# Mutating an antibody against a BolA family transcriptional regulator

The starting design is an antibody Fv that sits across the strands, helices and connecting loops of its target, a BolA family transcriptional regulator.

Target sequence: MQAEDVKSLLQEKLPGTQVEVEGEGCNFQLNLISDELAGQSPVKRQQQVYAHLNAWIADGSIHAVTMKFFSRAAWAERS

Starting design: VH: QVQLVQSGAEVKKPGASVKVSCKASGYTFTNYLMHWVRQAPGQGLEWMGYIEPGSGSTKYNEKFRGKATMTSDTSASTAYMELSSLRSDDTAVYYCARDMMGKFYLAYWGQGTTVTVSS VL: DIVMTQSPSTLSASVGDRVTITCKASQDVDIVVAWYQQKPGKAPKLLISDTSTLQSGVPSRFSGSGSGTEFTLTISSLQPDDFATYFCQQADGLTITFGQGTKLEIK

Modelled complex:
């Protein structure tokens, strides 16, 4: 599983969310840029993203995923 | 019934090396990372790193780079951790631990292997 | 490196008490925190994952809360089996860091 494949899937499944992916092997850190997701409770936003990855986690294409959530403004300040 | 059974206690002299084993059963060995955790006497837990058994890929906590070498034998469902150039401050209990699908949370632990380094 | 700082280092309490252990992260780790229980001579046992999710077989008197940089483990009514050392752990950023531990002792 490549980082670009994870990015493409999540951007398709989460319209309006910019996704940047870092990682090695099957372990990925996701940076999710979305005012909607950043405003949700931490548990709910993690669950929303995990729901799209479960099949790949179950078959071993993805082993571990960590997530950071940013509003568009917060992400812009990082660059 | 996930089980992680580690090799027995070791007493070593400074300068020697030791190889600790962790035999896994009750799950598909190559589907999960194997982590190693150190606990010095009276101290807390220190994460040393992990191995990905199928590929042999490793990630080390920088503190243990050059000290620890993690390997695995997939045909034996066994992970190994070798400590080199032992010093007295390497005296500790060493645990193997398996993580969870999707998460770096350590759900299953070996019983621990006590390594004592004394002159 | 993300540092996890627990307080208190030692906590004395009686059976039936409500106790709270706090863990502070040096940076935002969202909800990516776990709690472990360890008894002398035994391996740690995972109690709670993702801040508040109880592991199978863990009594409901254990609960966790928090987000970002501050997290708590609460035992609502202490039982004799609960006297142990507790560790928090972060797993954000694909690395693991443990807190230094909190020893829970009988008063």
């Amino acid at each position: 599983m490549q980082a670009e494949d994870v990015k493409s899937l999540l951007q398709e499944k989460l319209p309006g969310t910019q996704v940047e992916v870092e990682g090695e092997g099957c372990n990925f850190q996701l940076n999710l840029i979305s005012d909607e997701l950043a405003g949700q409770s931490p548990v709910k936003r993690q669950q929303q993203v995990y729901a799209h990855l479960n099949a790949w986690i179950a078959d071993g294409s993805i082993h571990a995923v960590t997530m950071k959530f940013f509003s568009r403004a917060a992400w812009a300040e990082r660059s | 019934q996930v089980q992680l059974v580690q090799s027995g206690a070791e007493v070593k002299k400074p300068g020697a090396s030791v190889k600790v084993s962790c035999k896994a059963s009750g799950y598909t060995f190559t589907n999960y990372l194997m982590h190693w955790v150190r606990q010095a006497p009276g101290q807390g837990l220190e994460w040393m790193g992990y191995i990905e058994p199928g590929s042999g890929s490793t990630k080390y906590n920088e503190k243990f780079r050059g000290k620890a070498t993690m390997t695995s034998d997939t045909s034996a469902s066994t992970a190994y951790m070798e400590l080199s150039s032992l010093r007295s401050d390497d005296t500790a209990v060493y645990y193997c631990a398996r993580d969870m699908m999707g998460k770096f949370y350590l759900a299953y632990w070996g019983q621990g292997t006590t390594v004592t380094v004394s002159s | 490196d993300i540092v996890m700082t627990q307080s208190p280092s030692t906590l004395s309490a009686s059976v039936g008490d409500r106790v709270t252990i706090t863990c502070k992260a040096s940076q935002d780790v969202d909800i990516v925190v776990a709690w472990y229980q360890q008894k002398p001579g035994k391996a740690p046992k995972l109690l709670i994952s993702d801040t508040s999710t109880l592991q199978s077989g863990v009594p409901s008197r254990f609960s966790g809360s928090g987000s970002g940089t501050e997290f708590t483990l609460t035992i609502s009514s202490l039982q004799p089996d609960d006297f142990a050392t507790y560790f928090c752990q972060q797993a954000d950023g694909l690395t693991i860091t443990f807190g230094q531990g909190t020893k829970l002792e009988i008063k």

Numbering runs sequentially along each chain and follows no antibody scheme. All structures and binding outcomes here are computed, not measured.

In CDR-H3, heavy-chain Gly102 pairs backbone to backbone with target His63 and Val65. Heavy-chain Tyr32, Leu33 and Asp99 gather around the same histidine. Light-chain Ile31 rests on a target helix, while light-chain Asp30 and Asp92 form salt bridges with target Arg45 and Lys68, respectively. Each design is compared with its parent, the best design so far.

## Heavy-chain L33K+M101L+F104M

How would L33K+M101L+F104M change engagement with the target?

Prediction: It weakens engagement, so the starting design remains the parent.

In the parent, heavy-chain Leu33 touches target His63, heavy-chain Met101 meets target Ile57, and heavy-chain Phe104 covers target Asn27 and Ala64. The variant cannot be placed reliably, so its contacts offer no explanation.

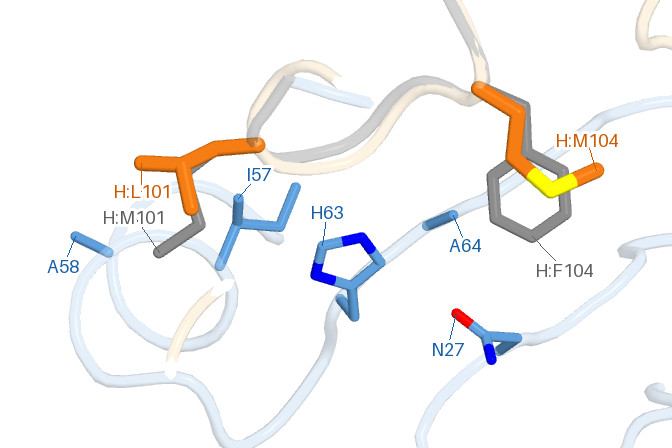
Heavy-chain M101L+F104M is overlaid on the parent's pose near target Asn27, Ile57 and Ala64, with old side chains gray, new ones orange and target residues blue. The close-ups each come from a single predicted structure, whose polar contacts are dashed; only those that persist from model to model count as bonds in the text.

## Light-chain I31Y

For binding, is I31Y an upgrade or a downgrade?

Prediction: A downgrade, and the parent stays.

Light-chain Ile31, in CDR-L1, lies against target Pro42, Val43 and Gln46. A bulky ring may fit this helical patch poorly, although the variant's pose is too uncertain to show it.

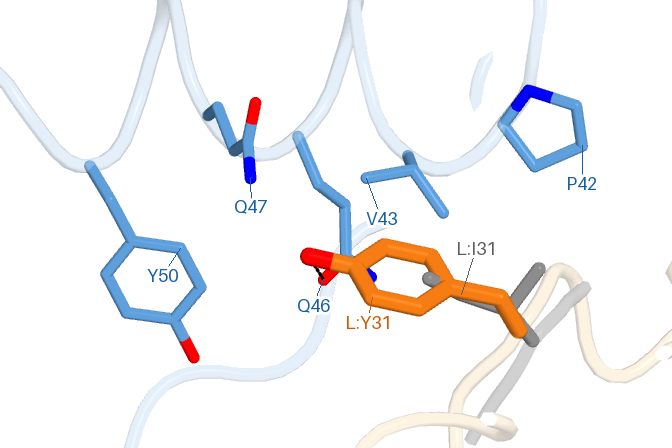
Light-chain I31Y is shown beside target Pro42, Val43 and Gln46.

## Heavy-chain L33N

Would L33N bind better or worse than the parent?

Prediction: Far better, and it becomes the parent.

Leucine at this CDR-H1 position only leans on target His63. Asparagine keeps that contact and hydrogen-bonds to both target Asn27 and His63. The backbone of heavy-chain Thr30 also gains a bond to the histidine, while heavy-chain Tyr50 and Asp99 lose theirs to target Asn27 and His63. An amide, similar to leucine in size but able to donate and accept hydrogen bonds, probably suits these polar neighbors better.

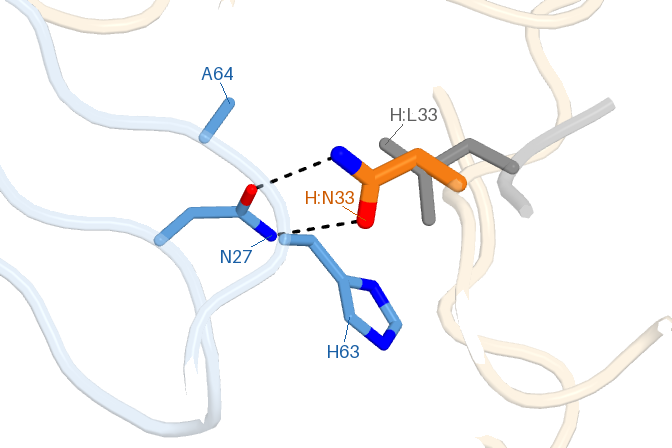
Heavy-chain L33N is shown with target Asn27, His63 and Ala64.

## Heavy-chain G102Y

What does G102Y do to engagement?

Prediction: It weakens engagement, so glycine stays.

Tyrosine preserves the backbone pairing with target His63 and Val65, adds packing against target Tyr50 and Ile57, and hydrogen-bonds to target Asn54. However, heavy-chain Glu52, Met101 and Lys103 lose their respective packing against target His63, Ala58 and Tyr50. Making room for the ring may cost more than its contacts return.

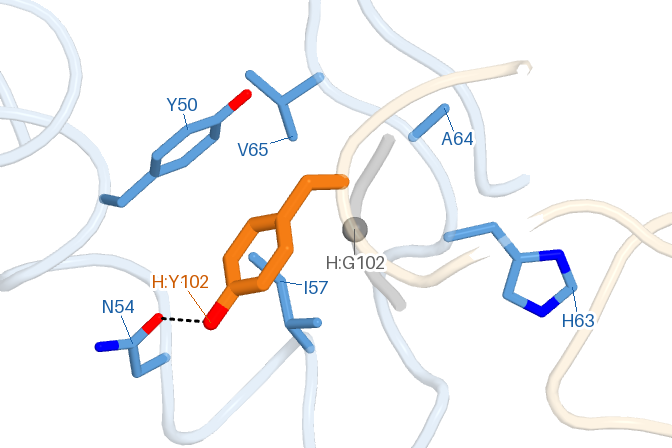
Heavy-chain G102Y appears among target Tyr50, Asn54, Ile57 and His63.

## Heavy-chain K103V and light-chain L94Y

Is K103V+L94Y an upgrade or a downgrade?

Prediction: A large downgrade, and neither mutation is kept.

In the parent, heavy-chain Lys103 lies against target Tyr50, and light-chain Leu94 nestles among target Asn27, Phe28, Gln29 and Thr66. Valine may be too short or tyrosine too broad, but the two change together and no dependable pose emerges.

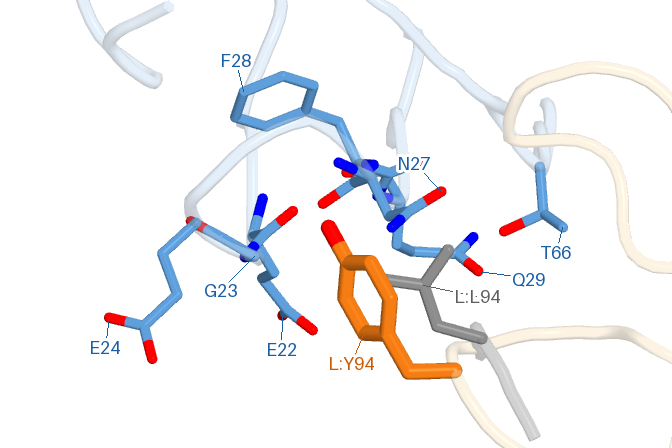
Light-chain L94Y is overlaid on the parent's pose near target Asn27, Phe28, Gln29 and Thr66.

## Light-chain D30I+A91I+G93I

Does D30I+A91I+G93I bind better or worse than the parent?

Prediction: Far worse, so the parent stands.

In CDR-L3, light-chain Ile91 and Ile93 add packing against target Thr66 and Gln29. Light-chain Ile30, though, gives up the salt bridge to target Arg45 and finds no lasting partner. Losing that charge pair is a plausible cost, although this design does not isolate it.

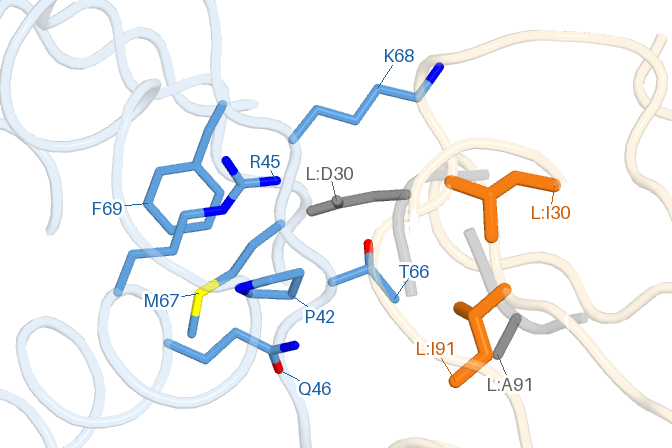
Light-chain D30I+A91I is shown with target Arg45, Gln46 and Thr66.

## Heavy-chain G54K+M101P and light-chain D92Q

How would G54K+M101P+D92Q alter engagement?

Prediction: It strengthens engagement, and all three mutations carry forward.

Heavy-chain Lys54, in CDR-H2, hydrogen-bonds to the backbone of target Gly60, where glycine has no stable contact. Light-chain Gln92 trades the salt bridge with target Lys68 for packing against it and a bond to the backbone of target Met67. Heavy-chain Pro101 loses methionine's packing and only grazes target Ile57 and His63, though it may stiffen CDR-H3. No single mutation can take the credit.

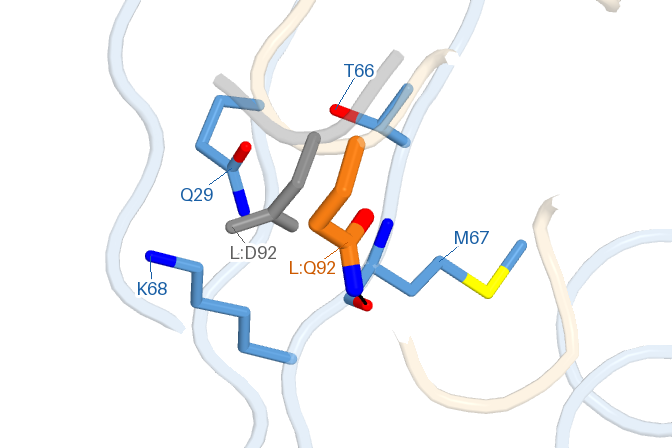
Light-chain D92Q appears beside target Thr66, Met67 and Lys68.

## Heavy-chain E52Y+G102H and light-chain D50Q

For binding, is E52Y+G102H+D50Q a step up or down?

Prediction: A long step down, leaving the parent in place.

Heavy-chain Glu52 hydrogen-bonds to target Asn27 and the backbone of target Cys26, whereas tyrosine only touches the cysteine. Heavy-chain His102 packs against target Tyr50 and Ile57 but loses glycine's backbone bond to that tyrosine. Heavy-chain Thr30 and Asn33 also lose their bonds to target His63. A new bond from light-chain Gln50 to target Gln46 apparently cannot compensate.

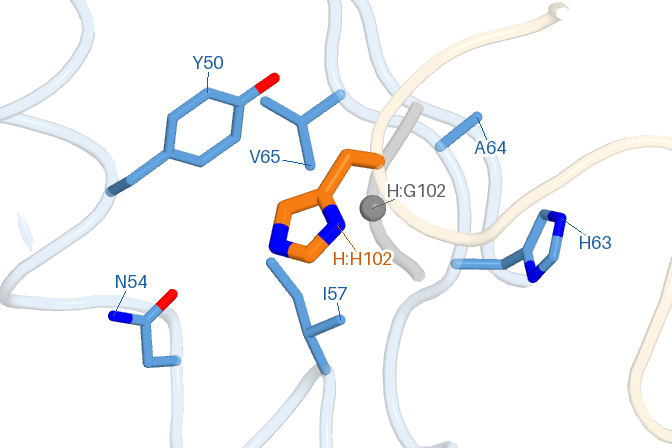
Heavy-chain G102H is shown with target Tyr50, Ile57, His63 and Val65.

## Heavy-chain Y32E+F104I and light-chain V32Y

Would Y32E+F104I+V32Y bind better or worse than the parent?

Prediction: Worse, and it is set aside.

Light-chain Val32 only brushes target Gln46, while tyrosine hydrogen-bonds to it and to the backbone of target Met67, adding packing too. Heavy-chain Ile104 keeps target Ala64 but loses target Asn27, and heavy-chain position 32 hardly reaches target His63 either way. These contacts, mostly gains, do not explain the result.

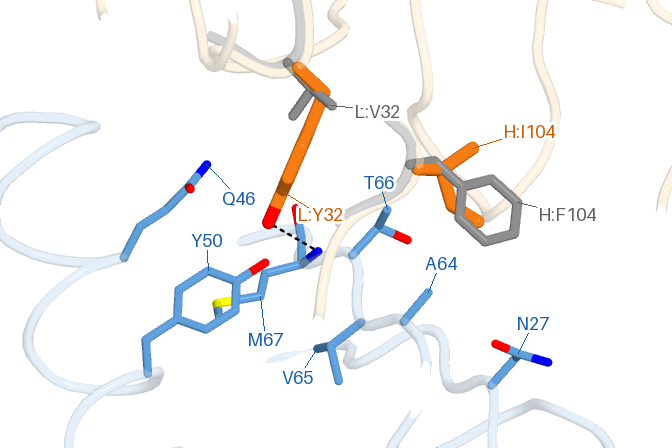
Light-chain V32Y and heavy-chain F104I appear with target Asn27, Gln46, Ala64 and Met67.

## Heavy-chain N31Y+F104L

What happens to engagement with N31Y+F104L?

Prediction: It strengthens, and this design becomes the parent.

Heavy-chain Tyr31 keeps the backbone bond to target His63 and extends its packing from target Gly60 to Asp59. Heavy-chain Leu104 retains target Ala64 and lets go of target Asn27. The ring's broader cover may help, but neither mutation is made alone.

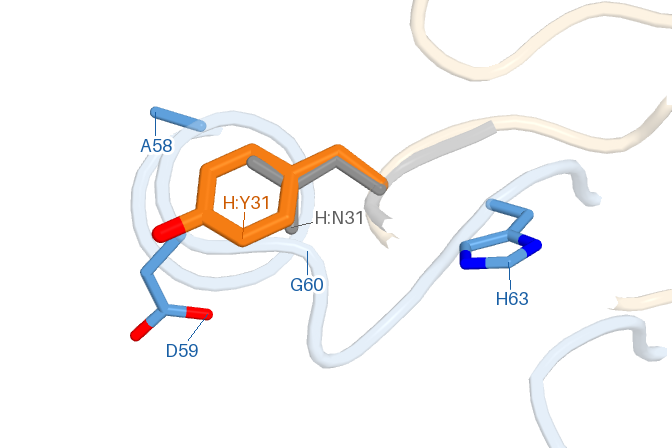
Heavy-chain N31Y is shown beside target Asp59, Gly60 and His63.

## Heavy-chain E52A+G102V

Is E52A+G102V an upgrade or a downgrade?

Prediction: A steep downgrade, so both mutations are dropped.

Heavy-chain Ala52 cannot make glutamate's hydrogen bonds to target Cys26 and Asn27. Heavy-chain Val102 presses against target Tyr50 and Ile57 and loses the backbone bond to the former. Once again, heavy-chain Thr30 and Asn33 stop bonding to target His63, suggesting a disturbance that spreads to CDR-H1.

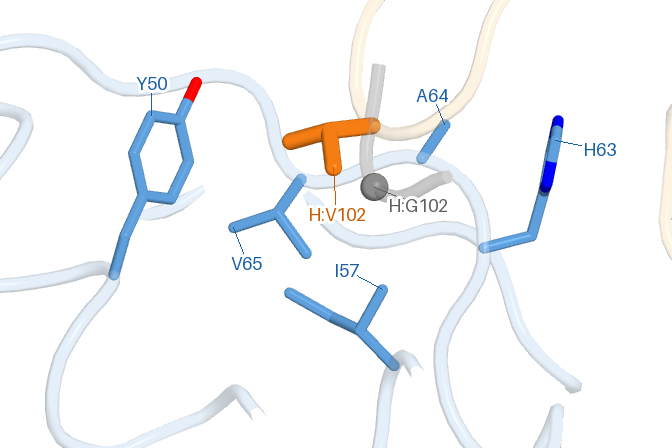
Heavy-chain G102V appears among target Tyr50, Ile57, His63 and Val65.

## Heavy-chain Y31R and light-chain I31F

Does Y31R+I31F bind better or worse than the parent?

Prediction: Much worse, and the parent is retained.

Heavy-chain Arg31 keeps tyrosine's contacts and adds a bond to the backbone of target Ala58. Light-chain Phe31 touches the same helical patch as isoleucine. The losses lie elsewhere, in the bonds from heavy-chain Glu52 to target Asn27 and from light-chain Gly93 to target Thr66. Either mutation might be nudging the interface out of alignment.

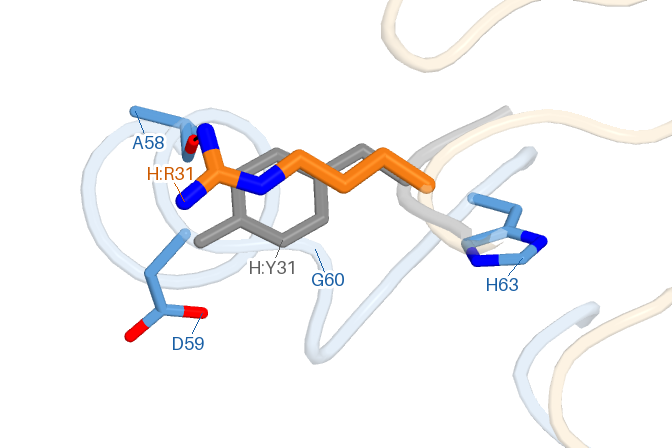
Heavy-chain Y31R is shown with target Ala58, Asp59, Gly60 and His63.

## Heavy-chain Y31H

How would Y31H change engagement?

Prediction: It leaves engagement about the same, and tyrosine stays.

Histidine also covers target Asp59 and Gly60 and keeps the backbone bond to target His63. Its extra bond to the backbone of target Asp59 brings no evident gain, perhaps because it merely replaces a bond to water.

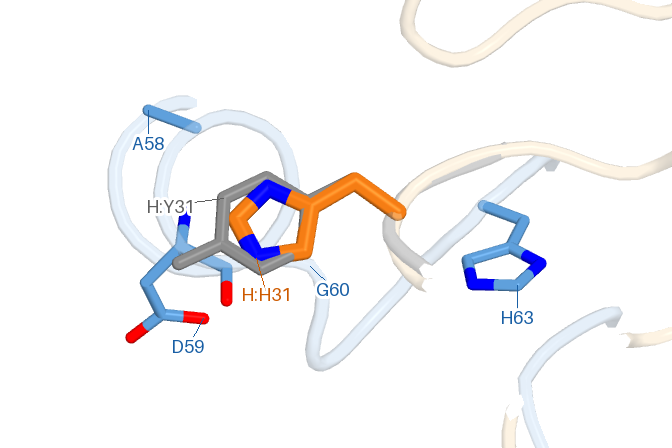
Heavy-chain Y31H appears beside target Asp59, Gly60 and His63.

## Heavy-chain G102E

For binding, is G102E an upgrade or a downgrade?

Prediction: A large downgrade, so glycine remains.

Glutamate keeps the pairing with target His63 and Val65, but packing replaces the backbone bond to target Tyr50. Heavy-chain Thr30 and Asn33 lose their bonds to target His63 as heavy-chain Asp99 gains one, this time through a single mutation. Since designs with aromatic, branched and acidic residues here all fall behind, limited room is a likelier common cause than charge.

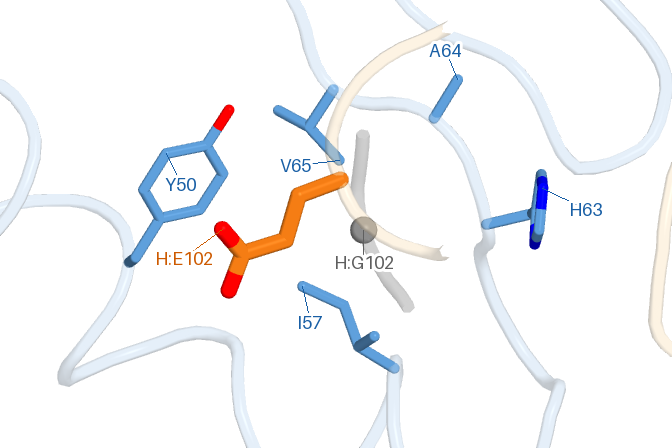
Heavy-chain G102E is shown with target Tyr50, His63 and Val65.

## Light-chain I31L

Would I31L bind better or worse than the parent?

Prediction: Neither; it is about the same, and isoleucine stays.

Leucine covers the same target Pro42, Val43 and Gln46. Light-chain Asp30 gains packing against target Pro42, while heavy-chain Asn33 loses its packing against target His63. The helix seems to accept either of these equally sized aliphatic side chains.

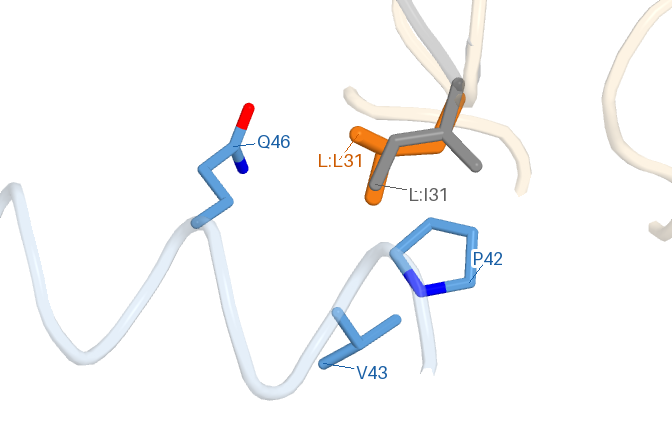
Light-chain I31L appears against target Pro42, Val43 and Gln46.

## Heavy-chain N33S and light-chain I31F+L94Y

What does N33S+I31F+L94Y do to engagement?

Prediction: It weakens engagement sharply, and the parent stands.

Serine may be too short to link target Asn27 and His63 as heavy-chain Asn33 does. The rings may also crowd the helix and strand surfaces that light-chain Ile31 and Leu94 cover. Without a trustworthy pose, these remain conjectures.

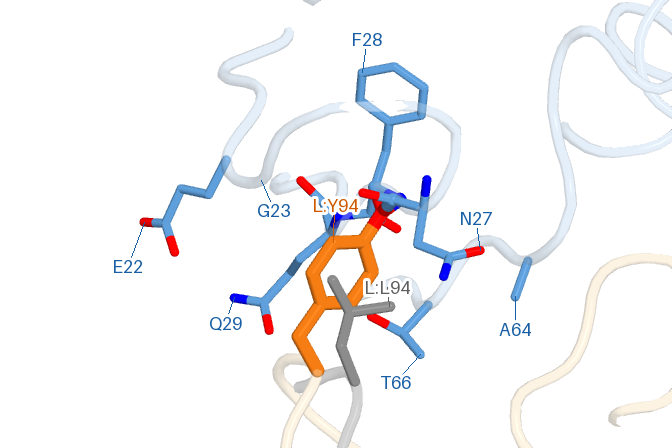
Light-chain L94Y is overlaid on the parent's pose beside target Asn27, Phe28, Gln29 and Thr66.

## What this target wants from a binder

The best design overall carries heavy-chain N31Y+L33N+G54K+M101P+F104L and light-chain D92Q. It has a confidently modelled interface and is predicted to bind far better than the starting design.

Final design: VH: QVQLVQSGAEVKKPGASVKVSCKASGYTFTYYNMHWVRQAPGQGLEWMGYIEPKSGSTKYNEKFRGKATMTSDTSASTAYMELSSLRSDDTAVYYCARDMPGKLYLAYWGQGTTVTVSS VL: DIVMTQSPSTLSASVGDRVTITCKASQDVDIVVAWYQQKPGKAPKLLISDTSTLQSGVPSRFSGSGSGTEFTLTISSLQPDDFATYFCQQAQGLTITFGQGTKLEIK

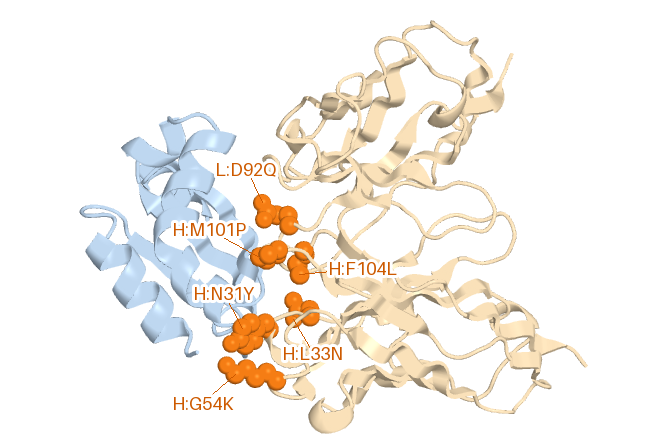
The whole final complex shows the target in pale blue, the binder in pale orange and side chains that differ from the start as orange spheres.

The predictions favor a polar network around target Asn27 and His63. Its best-supported member is the small amide of heavy-chain Asn33, joined by heavy-chain Glu52 and the backbones of heavy-chain Thr30 and Tyr31. They also favor glycine at heavy-chain position 102, where the backbone pairs with target His63 and Val65. Nearby, tyrosine or histidine serves at heavy-chain position 31, while heavy-chain Lys103 and Leu104 cover target Tyr50 and Ala64.

On the light chain, the predictions favor isoleucine or leucine at position 31, against the target helix. Evidence from combined mutations, which is less certain, supports light-chain Asp30 opposite target Arg45, light-chain Gln92 beside target Met67 and Lys68, and light-chain Leu94 on the strands.

They argue against adding a side chain at heavy-chain position 102, placing aromatic rings at light-chain positions 31 or 94, and removing the acids at heavy-chain position 52 or light-chain position 30. Extra contacts tend not to improve predicted binding when they come at the expense of the hydrogen bonds around target Asn27 and His63.